# A nanobody against a bacterial ACT domain protein

The starting design was a 114-residue nanobody modelled against the strands and adjoining loops of a bacterial ACT domain-containing protein.

Target: MRITQISIFAENKPGHVTAPFRLLADAQINIRALSLADSKYFGILRMIVSDSKKAAELLKEAGFLVKVTEVVAIQVPDVPGGMAGVMDALNGTSINIEYMYAYPFKAGEKAMLIFRFDDPDAAVRKFQEAGITVVGQEEL

Starting nanobody: DVQLQESGGGLVQAGGSLRLSCAASGSTFGIIAMGWWRQAPGKEREFVARIDEDGVTYLADSVKGRFTISIDSAENTLALQMNRLKPEDTAVYYCFALLDRVYWGQGTQVTVSS

The predicted pose of the binder on its target:
Amino acid sequence: MRITQISIFAENKPGHVTAPFRLLADAQINIRALSLADSKYFGILRMIVSDSKKAAELLKEAGFLVKVTEVVAIQVPDVPGGMAGVMDALNGTSINIEYMYAYPFKAGEKAMLIFRFDDPDAAVRKFQEAGITVVGQEEL
Amino acid sequence: DVQLQESGGGLVQAGGSLRLSCAASGSTFGIIAMGWWRQAPGKEREFVARIDEDGVTYLADSVKGRFTISIDSAENTLALQMNRLKPEDTAVYYCFALLDRVYWGQGTQVTVSS
């Protein structure tokens, strides 16, 4: 079970990263989670949005470099040990986390963790075996 | 994972030409852009050229009119034709590819003698 991520690649120039937010807001597209990965040469804005197909189309029409990617999302209780339990589910496997980011749903209750894996099917199986809730696209 | 291998570098006299190639292998489906950056001794890497999946090209002002970028998308092979080379073009040239992250090659040396 996977969800859709939008990635925008921008050269490290002023204003290149902020313009997508205004465009999405004007189209009434909610951002559920985001991460900015800044390399010395490119800024990479990764987002989970309410309408990924519409968002990707609008961003491409506006001239952004856009990649649509499937990622794995899980719910974790926002309590001590919650993240450790997630990492324990992957312990002893050869599954590689290429990147991850988090977004709180409600302060003190739940967080959403978003992962890019080299083997996402194996990761989902391990999470489900550990009783960890895997988030589907419709649950966003 | 994507692997990038550059070739075609070398020593050339000012005014001469070189053609760089970059072969992409591995999980290359869905590359949205490929291109070149370069790094001269003691300087930071700088953008040289990019070609998007639609075939649209972008070149740095310093190389416009002298460099041409192209791609054979069936073979995922990128080329940079460098004409009227100048000593200031001397650098290590790095190929890059954009998917869900940026992949880099190991670089190929270009040296332009006066």
């Amino acid at each position: 079970m996977r969800i859709t991520q939008i990635s925008i690649f921008a050269e490290n120039k002023p204003g290149h990263v902020t313009a997508p937010f205004r465009l999405l807001a004007d189209a009434q597209i909610n951002i559920r989670a985001l991460s900015l990965a800044d390399s010395k040469y490119f800024g990479i804005l990764r987002m989970i949005v309410s309408d990924s197909k519409k968002a990707a189309e609008l961003l491409k029409e506006a001239g952004f470099l856009v990649k649509v990617t499937e990622v794995v999302a899980i719910q974790v209780p926002d309590v001590p040990g919650g993240m450790a339990g997630v990492m324990d589910a992957l312990n002893g496997t050869s599954i590689n986390i290429e990147y991850m980011y988090a977004y709180p749903f409600k302060a003190g209750e739940k967080a959403m963790l978003i992962f890019r894996f080299d083997d996402p099917d194996a990761a989902v199986r391990k999470f489900q075996e550990a009783g960890i809730t895997v988030v589907g696209q419709e649950e966003l | 994972d994507v692997q990038l291998q550059e070739s075609g570098g070398g020593l050339v006299q000012a005014g001469g030409s070189l053609r760089l190639s970059c072969a992409a292998s591995g999980s290359t489906f869905g590359i949205i852009a490929m291109g070149w950056w370069r790094q001269a001794p003691g300087k930071e890497r700088e953008f040289v050229a990019r070609i998007d999946e639609d075939g649209v090209t972008y070149l740095a002002d310093s190389v416009k009119g002298r460099f041409t970028i192209s791609i054979d998308s069936a073979e995922n092979t990128l080329a940079l034709q460098m004409n009227r080379l100048k000593p200031e073009d001397t650098a290590v040239y790095y190929c890059f590819a954009l998917l869900d992250r940026v992949y880099w090659g190991q670089g190929t040396q270009v040296t332009v003698s006066s």

Numbering runs sequentially along each chain and follows no antibody scheme. All structures were computed, and gains and losses in binding were likewise calculated rather than measured.

The binder's Trp37, Phe96, Leu98, Val102 and Trp104 gathered around the target's Phe42, with Phe9 and Tyr41 extending this hydrophobic patch. In CDR1, Gly30 and Ile32 met the target's Lys67. Salt bridges joined the binder's Glu44, Arg50 and Asp100 to the target's Lys40, Glu11 and Arg116, respectively. Each trial altered the parent sequence, meaning the best design up to that point, and was compared with it.

## The CDR loops along the target's strands

G30R, in CDR1, gave a poorer predicted binder. Glycine had made a backbone hydrogen bond to the target's Lys67, but the variant could not be placed reliably. A long, positive side chain may fit badly beside that lysine.

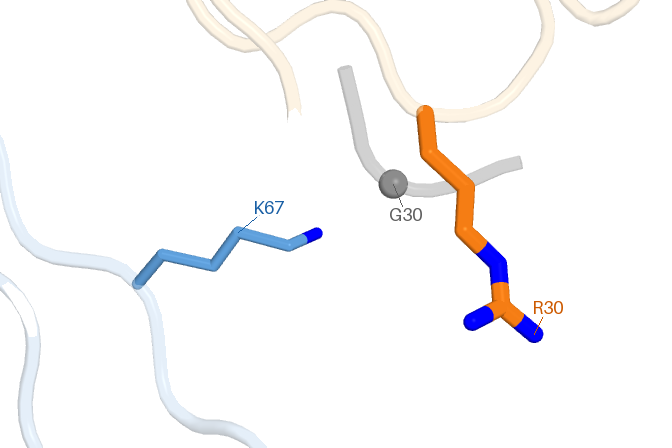
G30R near the target's Lys67, with the old side chain in gray, the new one in orange and target residues in blue. Each close-up shows one of several predicted models, with close polar atoms joined by dashes; the text counts only contacts that most of the models share.

Combining R50K, L98G, L99Y and D100E made a much poorer predicted binder, with no dependable binding geometry. The replacements altered the residues pairing with the target's Glu11 and Arg116, removed the leucine against Phe9 and Phe42, and enlarged one that had only brushed Phe9 and Lys67. Their effects could not be separated.

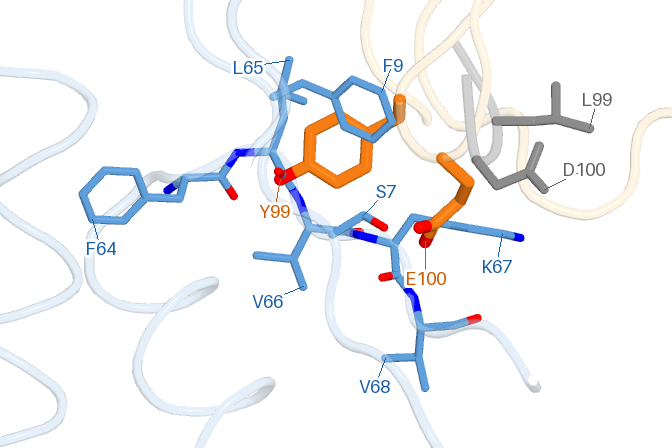
D100E and L99Y, overlaid on the earlier pose, near the target's Ser7, Phe9 and Lys67.

With L98I alone, the nanobody was a better predicted binder, and this became the parent sequence. Both side chains lay against the target's Phe9 and Phe42, so the contacts did not explain the gain. Isoleucine branches closer to the backbone and may have fitted the rings better or steadied CDR3.

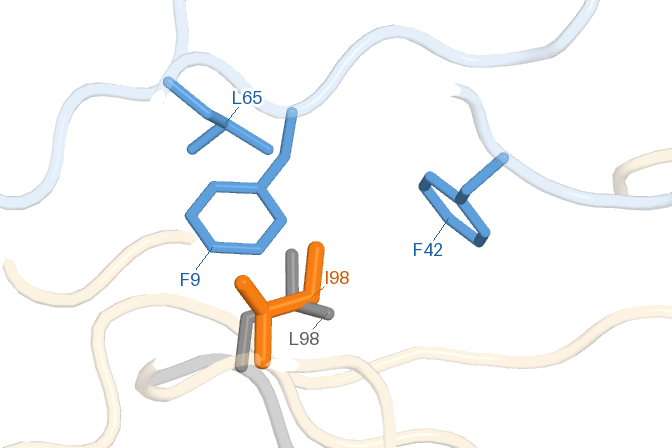
L98I beside the target's Phe9, Phe42 and Leu65.

A much poorer predicted binder came from I32F, R50L, F96Y and L99A together. The binder's Ile32 had rested on the target's Phe9 and Lys67, its Phe96 on Phe42, and its Arg50 had paired with Glu11. Added bulk, a hydroxyl in the hydrophobic patch, lost charge or the trimmed leucine could each have contributed, and no convincing complex emerged.

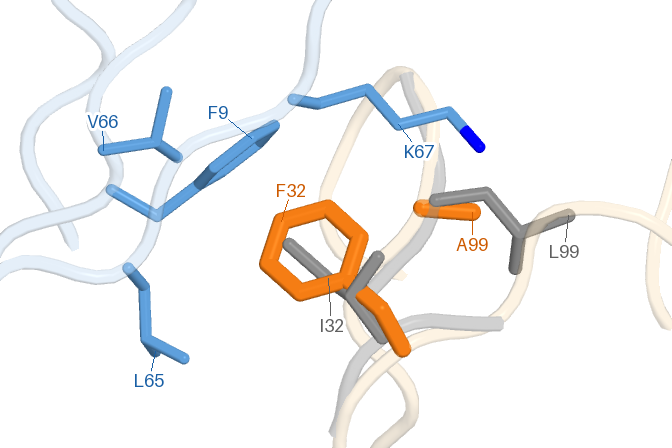
I32F and L99A, overlaid on the earlier pose, near the target's Phe9, Leu65 and Lys67.

G30D, L99W, D100Q and V102A also yielded a far poorer predicted binder, whose position was uncertain. The set enlarged two residues near the target's Lys67, neutralized the partner of Arg116 and shortened the valine covering Phe9 and Phe42. No single replacement could be blamed.

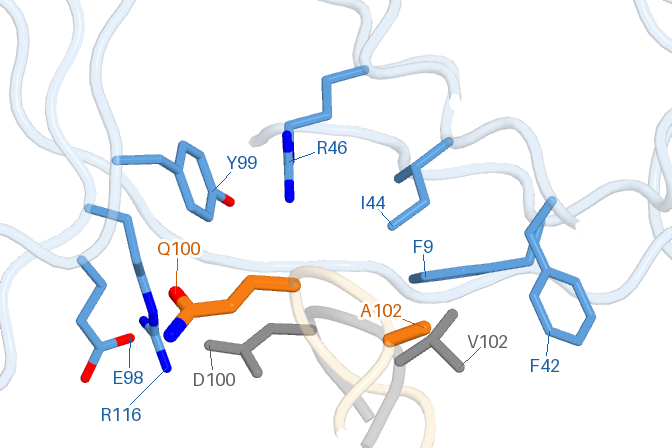
D100Q and V102A near the target's Phe9, Phe42, Arg46 and Arg116.

R101Y, in CDR3, left predicted binding about the same. Arginine had only grazed the target's Phe9, Ile44 and Arg46, whereas tyrosine lay against Glu98 and Tyr99 and hydrogen-bonded to the Glu98 backbone. These new contacts brought no clear advantage, and the parent sequence stayed.

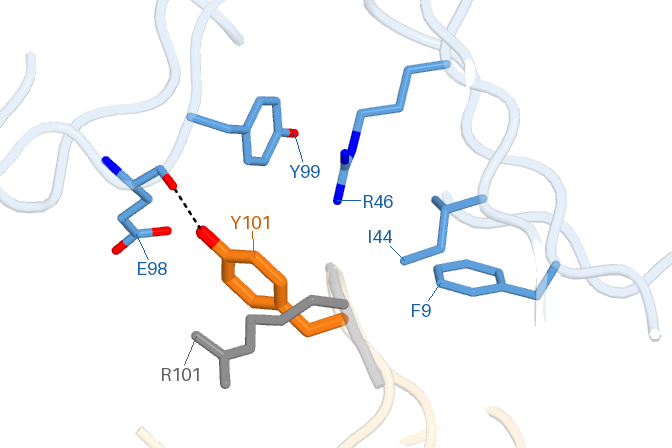
R101Y among the target's Phe9, Arg46, Glu98 and Tyr99.

The G30Y variant was a poorer predicted binder. Glycine's backbone bond to the target's Lys67 again gave way to an unresolved arrangement. Since tyrosine is neutral, charge could not explain both this result and G30R; the loop more likely needed glycine's small size or backbone freedom.

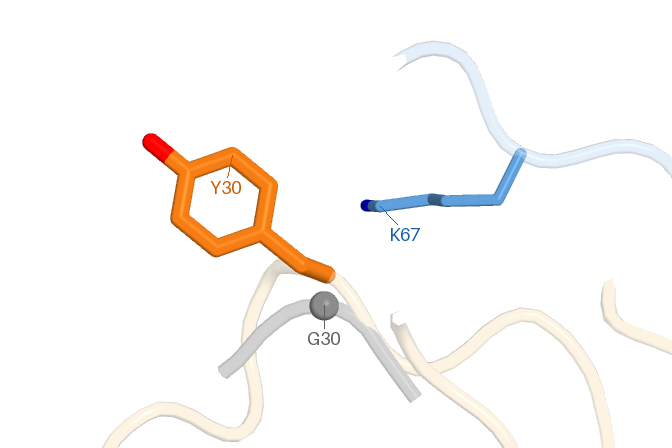
G30Y beside the target's Lys67.

## CDR2, CDR3 and the Glu11 side of the site

R50M, in CDR2, was enough to make a much poorer predicted binder, with no trustworthy placement. Arginine had combined a salt bridge to the target's Glu11 with contact against Leu65. Methionine offers a similar flexible chain without the charged head, which suggests that the head mattered.

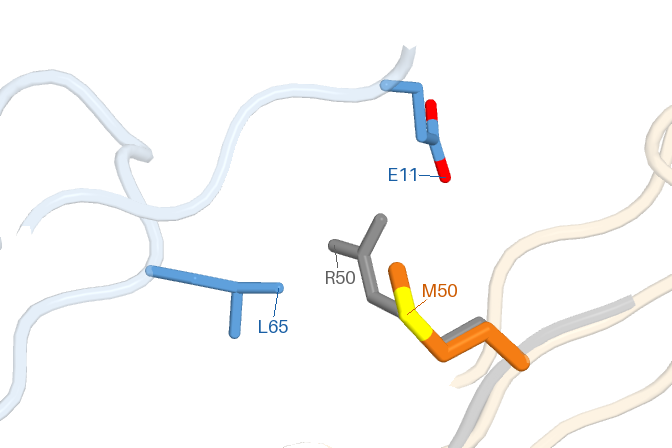
R50M, overlaid on the earlier pose, near the target's Glu11 and Leu65.

Together, R50N, F96L, D100N and V102N produced a far poorer predicted binder that could not be positioned with confidence. The charges facing the target's Glu11 and Arg116 were gone, and of two residues touching Phe42, one had become smaller and the other polar. Losing Arg50 might have sufficed, but this trial did not isolate it.

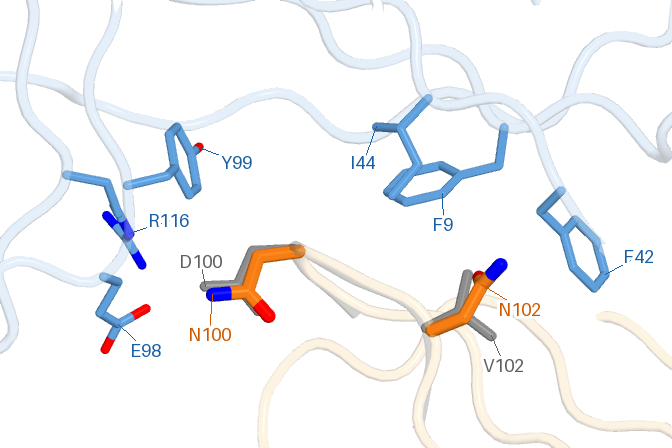
D100N and V102N, overlaid on the earlier pose, near the target's Phe9, Phe42 and Arg116.

Y58K, in CDR2, gave a better predicted binder and was carried forward. Tyrosine had made no lasting contact, while lysine formed a salt bridge with the target's Glu11. The binder's Ile32 also gained contact with Val66, and its Glu44 with Lys40. More positive charge near the glutamate plausibly helped.

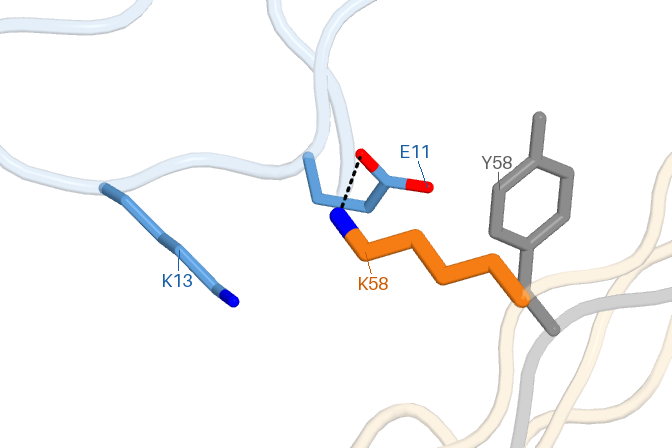
Y58K near the target's Glu11 and Lys13.

Predicted binding was essentially unchanged by D52R. Aspartate had just skimmed the target's Leu65; arginine lay along it and hydrogen-bonded to the backbone of Lys60. The binder's Glu44 lost its contact with Lys40, and the variant was not adopted.

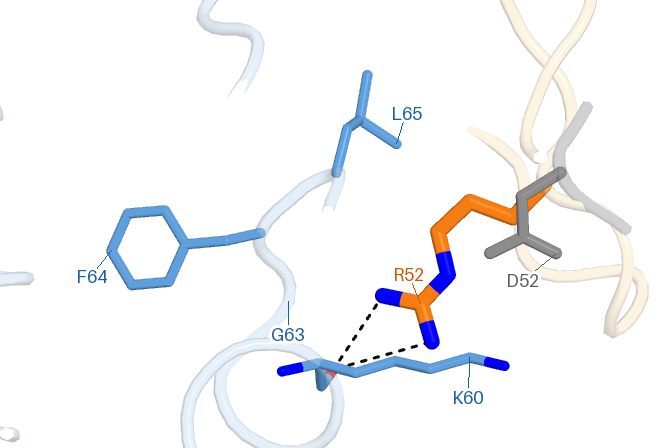
D52R near the target's Lys60, Gly63, Phe64 and Leu65.

R101K made neither a better nor a poorer predicted binder. Lysine kept the charge and, like arginine, made only glancing contact with the target's Phe9 and Arg46. The binder's Glu44 again left Lys40, apparently at little cost.

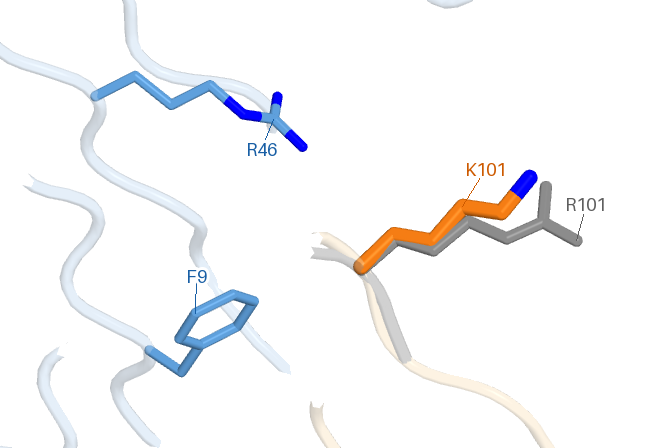
R101K near the target's Phe9 and Arg46.

## The aromatic patch and its polar rim

F96H, in CDR3, resulted in a poorer predicted binder. Histidine still touched the target's Phe42, but the binder's Lys58 lost its bridge to Glu11 and its Glu44 lost contact with Lys40. A more polar ring probably suited this hydrophobic surface less well.

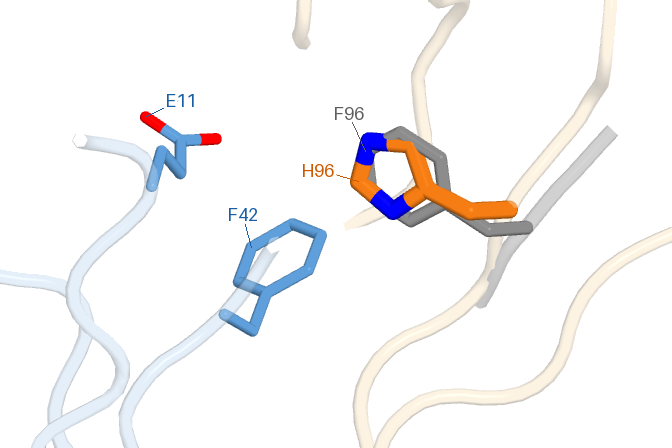
F96H near the target's Phe42 and Glu11.

D52R, T57I, L99D and R101D together made a better predicted binder, which became the parent sequence. Arg52 again reached the target's Lys60 backbone and Leu65, while position 57 made no lasting contact before or after. The marginal contacts of Leu99 and Arg101 gave way to a salt bridge from Asp99 to the target's Lys67 and a hydrogen bond from Asp101 to Ser39. The binder's Asp100 gained hydrogen bonds to Ser7 and Thr69, although contacts with Phe9, Leu65 and Lys40 were lost from the binder's Ile32, Ala33 and Glu44, respectively. A more acidic CDR3 plausibly suited the nearby basic residues, but the gain belonged to the set.

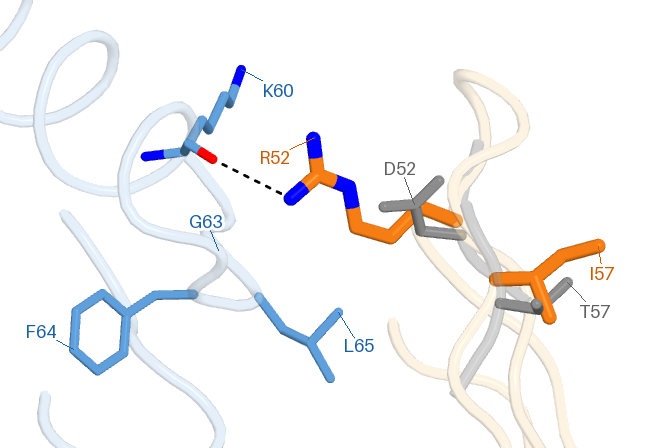
D52R and T57I near the target's Lys60, Gly63, Phe64 and Leu65.

I32M, in CDR1, was a poorer predicted binder. Isoleucine had spanned the target's Leu65, Val66 and Lys67, and methionine kept only the first two. The branched, less flexible side chain seemed to cover this stretch better.

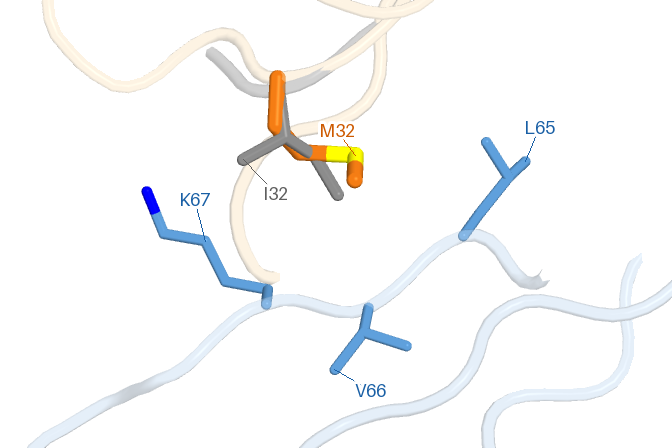
I32M beside the target's Leu65, Val66 and Lys67.

Reversing a charge with D101K made no real difference to predicted binding. The hydrogen bond to the target's Ser39 disappeared, as did the binder's Val102 contact with that serine, and lysine only brushed Phe9 and Arg46. This suggested that the charge at 101 had contributed little to the earlier gain. Asp101 was retained.

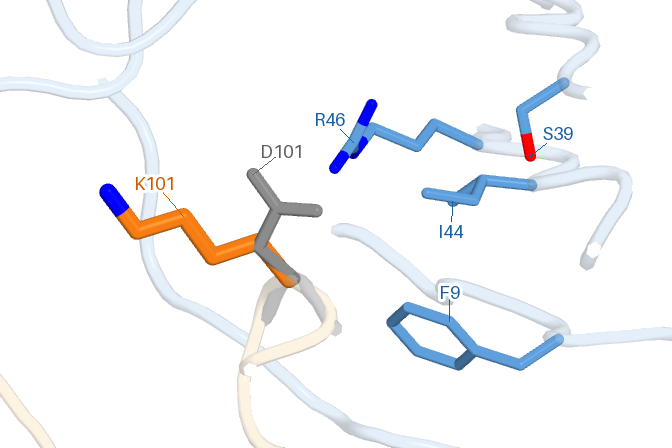
D101K near the target's Phe9, Ser39, Ile44 and Arg46.

A poorer predicted binder followed from V102M. Valine had nestled among the target's Phe9, Ser39 and Phe42, but methionine touched only Phe42. The binder's Ile98 also lost Phe42, its Trp37 lost Glu11 and its Asp101 lost Ser39, as though the longer side chain had disturbed the surrounding fit.

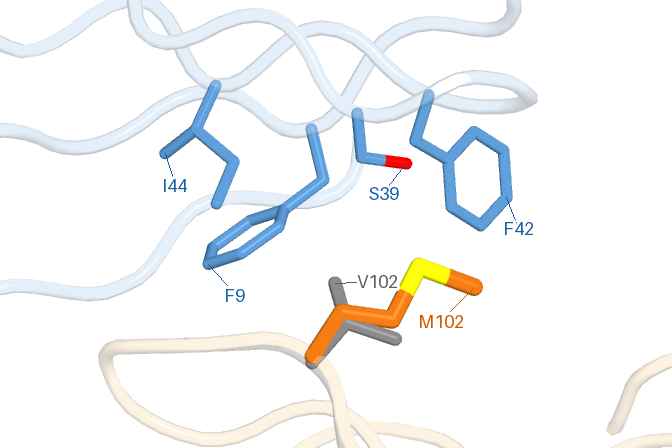
V102M among the target's Phe9, Ser39, Phe42 and Ile44.

F96I gave a comparable predicted binder and was not adopted. Isoleucine kept the contact with the target's Phe42. The binder's Glu44 gained a salt bridge to Lys40 and its Arg45 a backbone bond to Tyr41, while its Asp101 and Val102 left Ser39 and its Trp104 left Lys40. Taken with F96H, this suggested that hydrophobicity mattered more here than an aromatic ring.

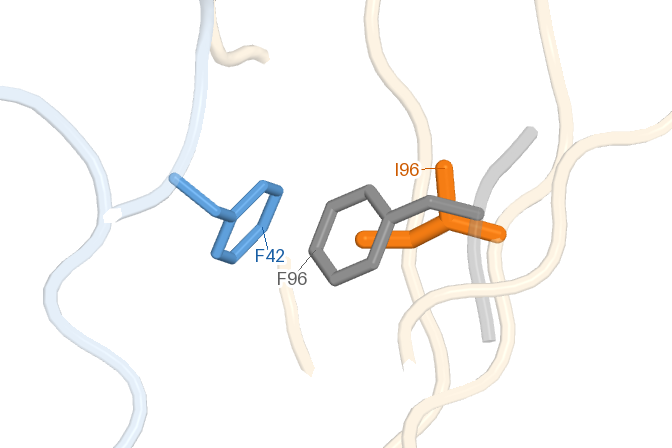
F96I against the target's Phe42.

## What this target wants from a binder

The best design carried D52R, T57I, Y58K, L98I, L99D and R101D. It was a far better predicted binder than the start, with a moderately confident interface model.

Best design: DVQLQESGGGLVQAGGSLRLSCAASGSTFGIIAMGWWRQAPGKEREFVARIREDGVIKLADSVKGRFTISIDSAENTLALQMNRLKPEDTAVYYCFAIDDDVYWGQGTQVTVSS

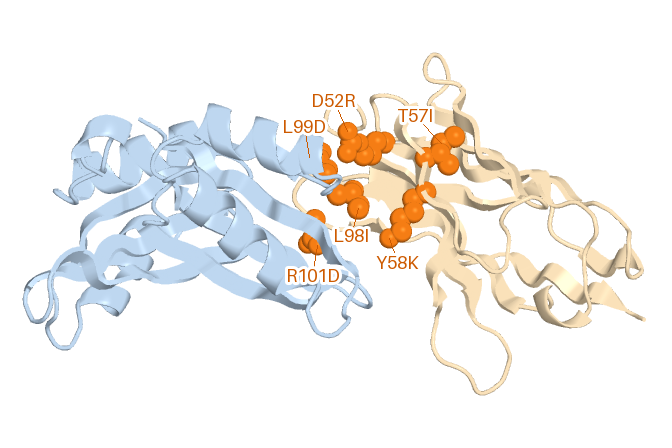
The final complex, with the target in pale blue, the binder in pale orange and side chains that differ from the start as orange spheres.

The predictions favored hydrophobic cover for the target's Phe9 and Phe42, with isoleucine at binder position 98, valine at 102 and phenylalanine or isoleucine at 96. Along the target's Leu65 to Lys67, they preferred glycine at 30 and isoleucine at 32.

In CDR2 they favored Arg50 and Lys58. Both paired with the target's Glu11 in earlier models, but neither bridge appeared in the final one, so that explanation remained tentative. In CDR3, the best design set Asp99 against the target's Lys67 and Asp100 against Arg46 and Arg116, though neither position was tested alone. Position 101 tolerated varied side chains, and Arg52 alone brought no clear gain.

The predictions argued against bulky residues at 30, histidine at 96, and methionine at 32, 50 or 102. Every variant that replaced Arg50 was a much poorer predicted binder.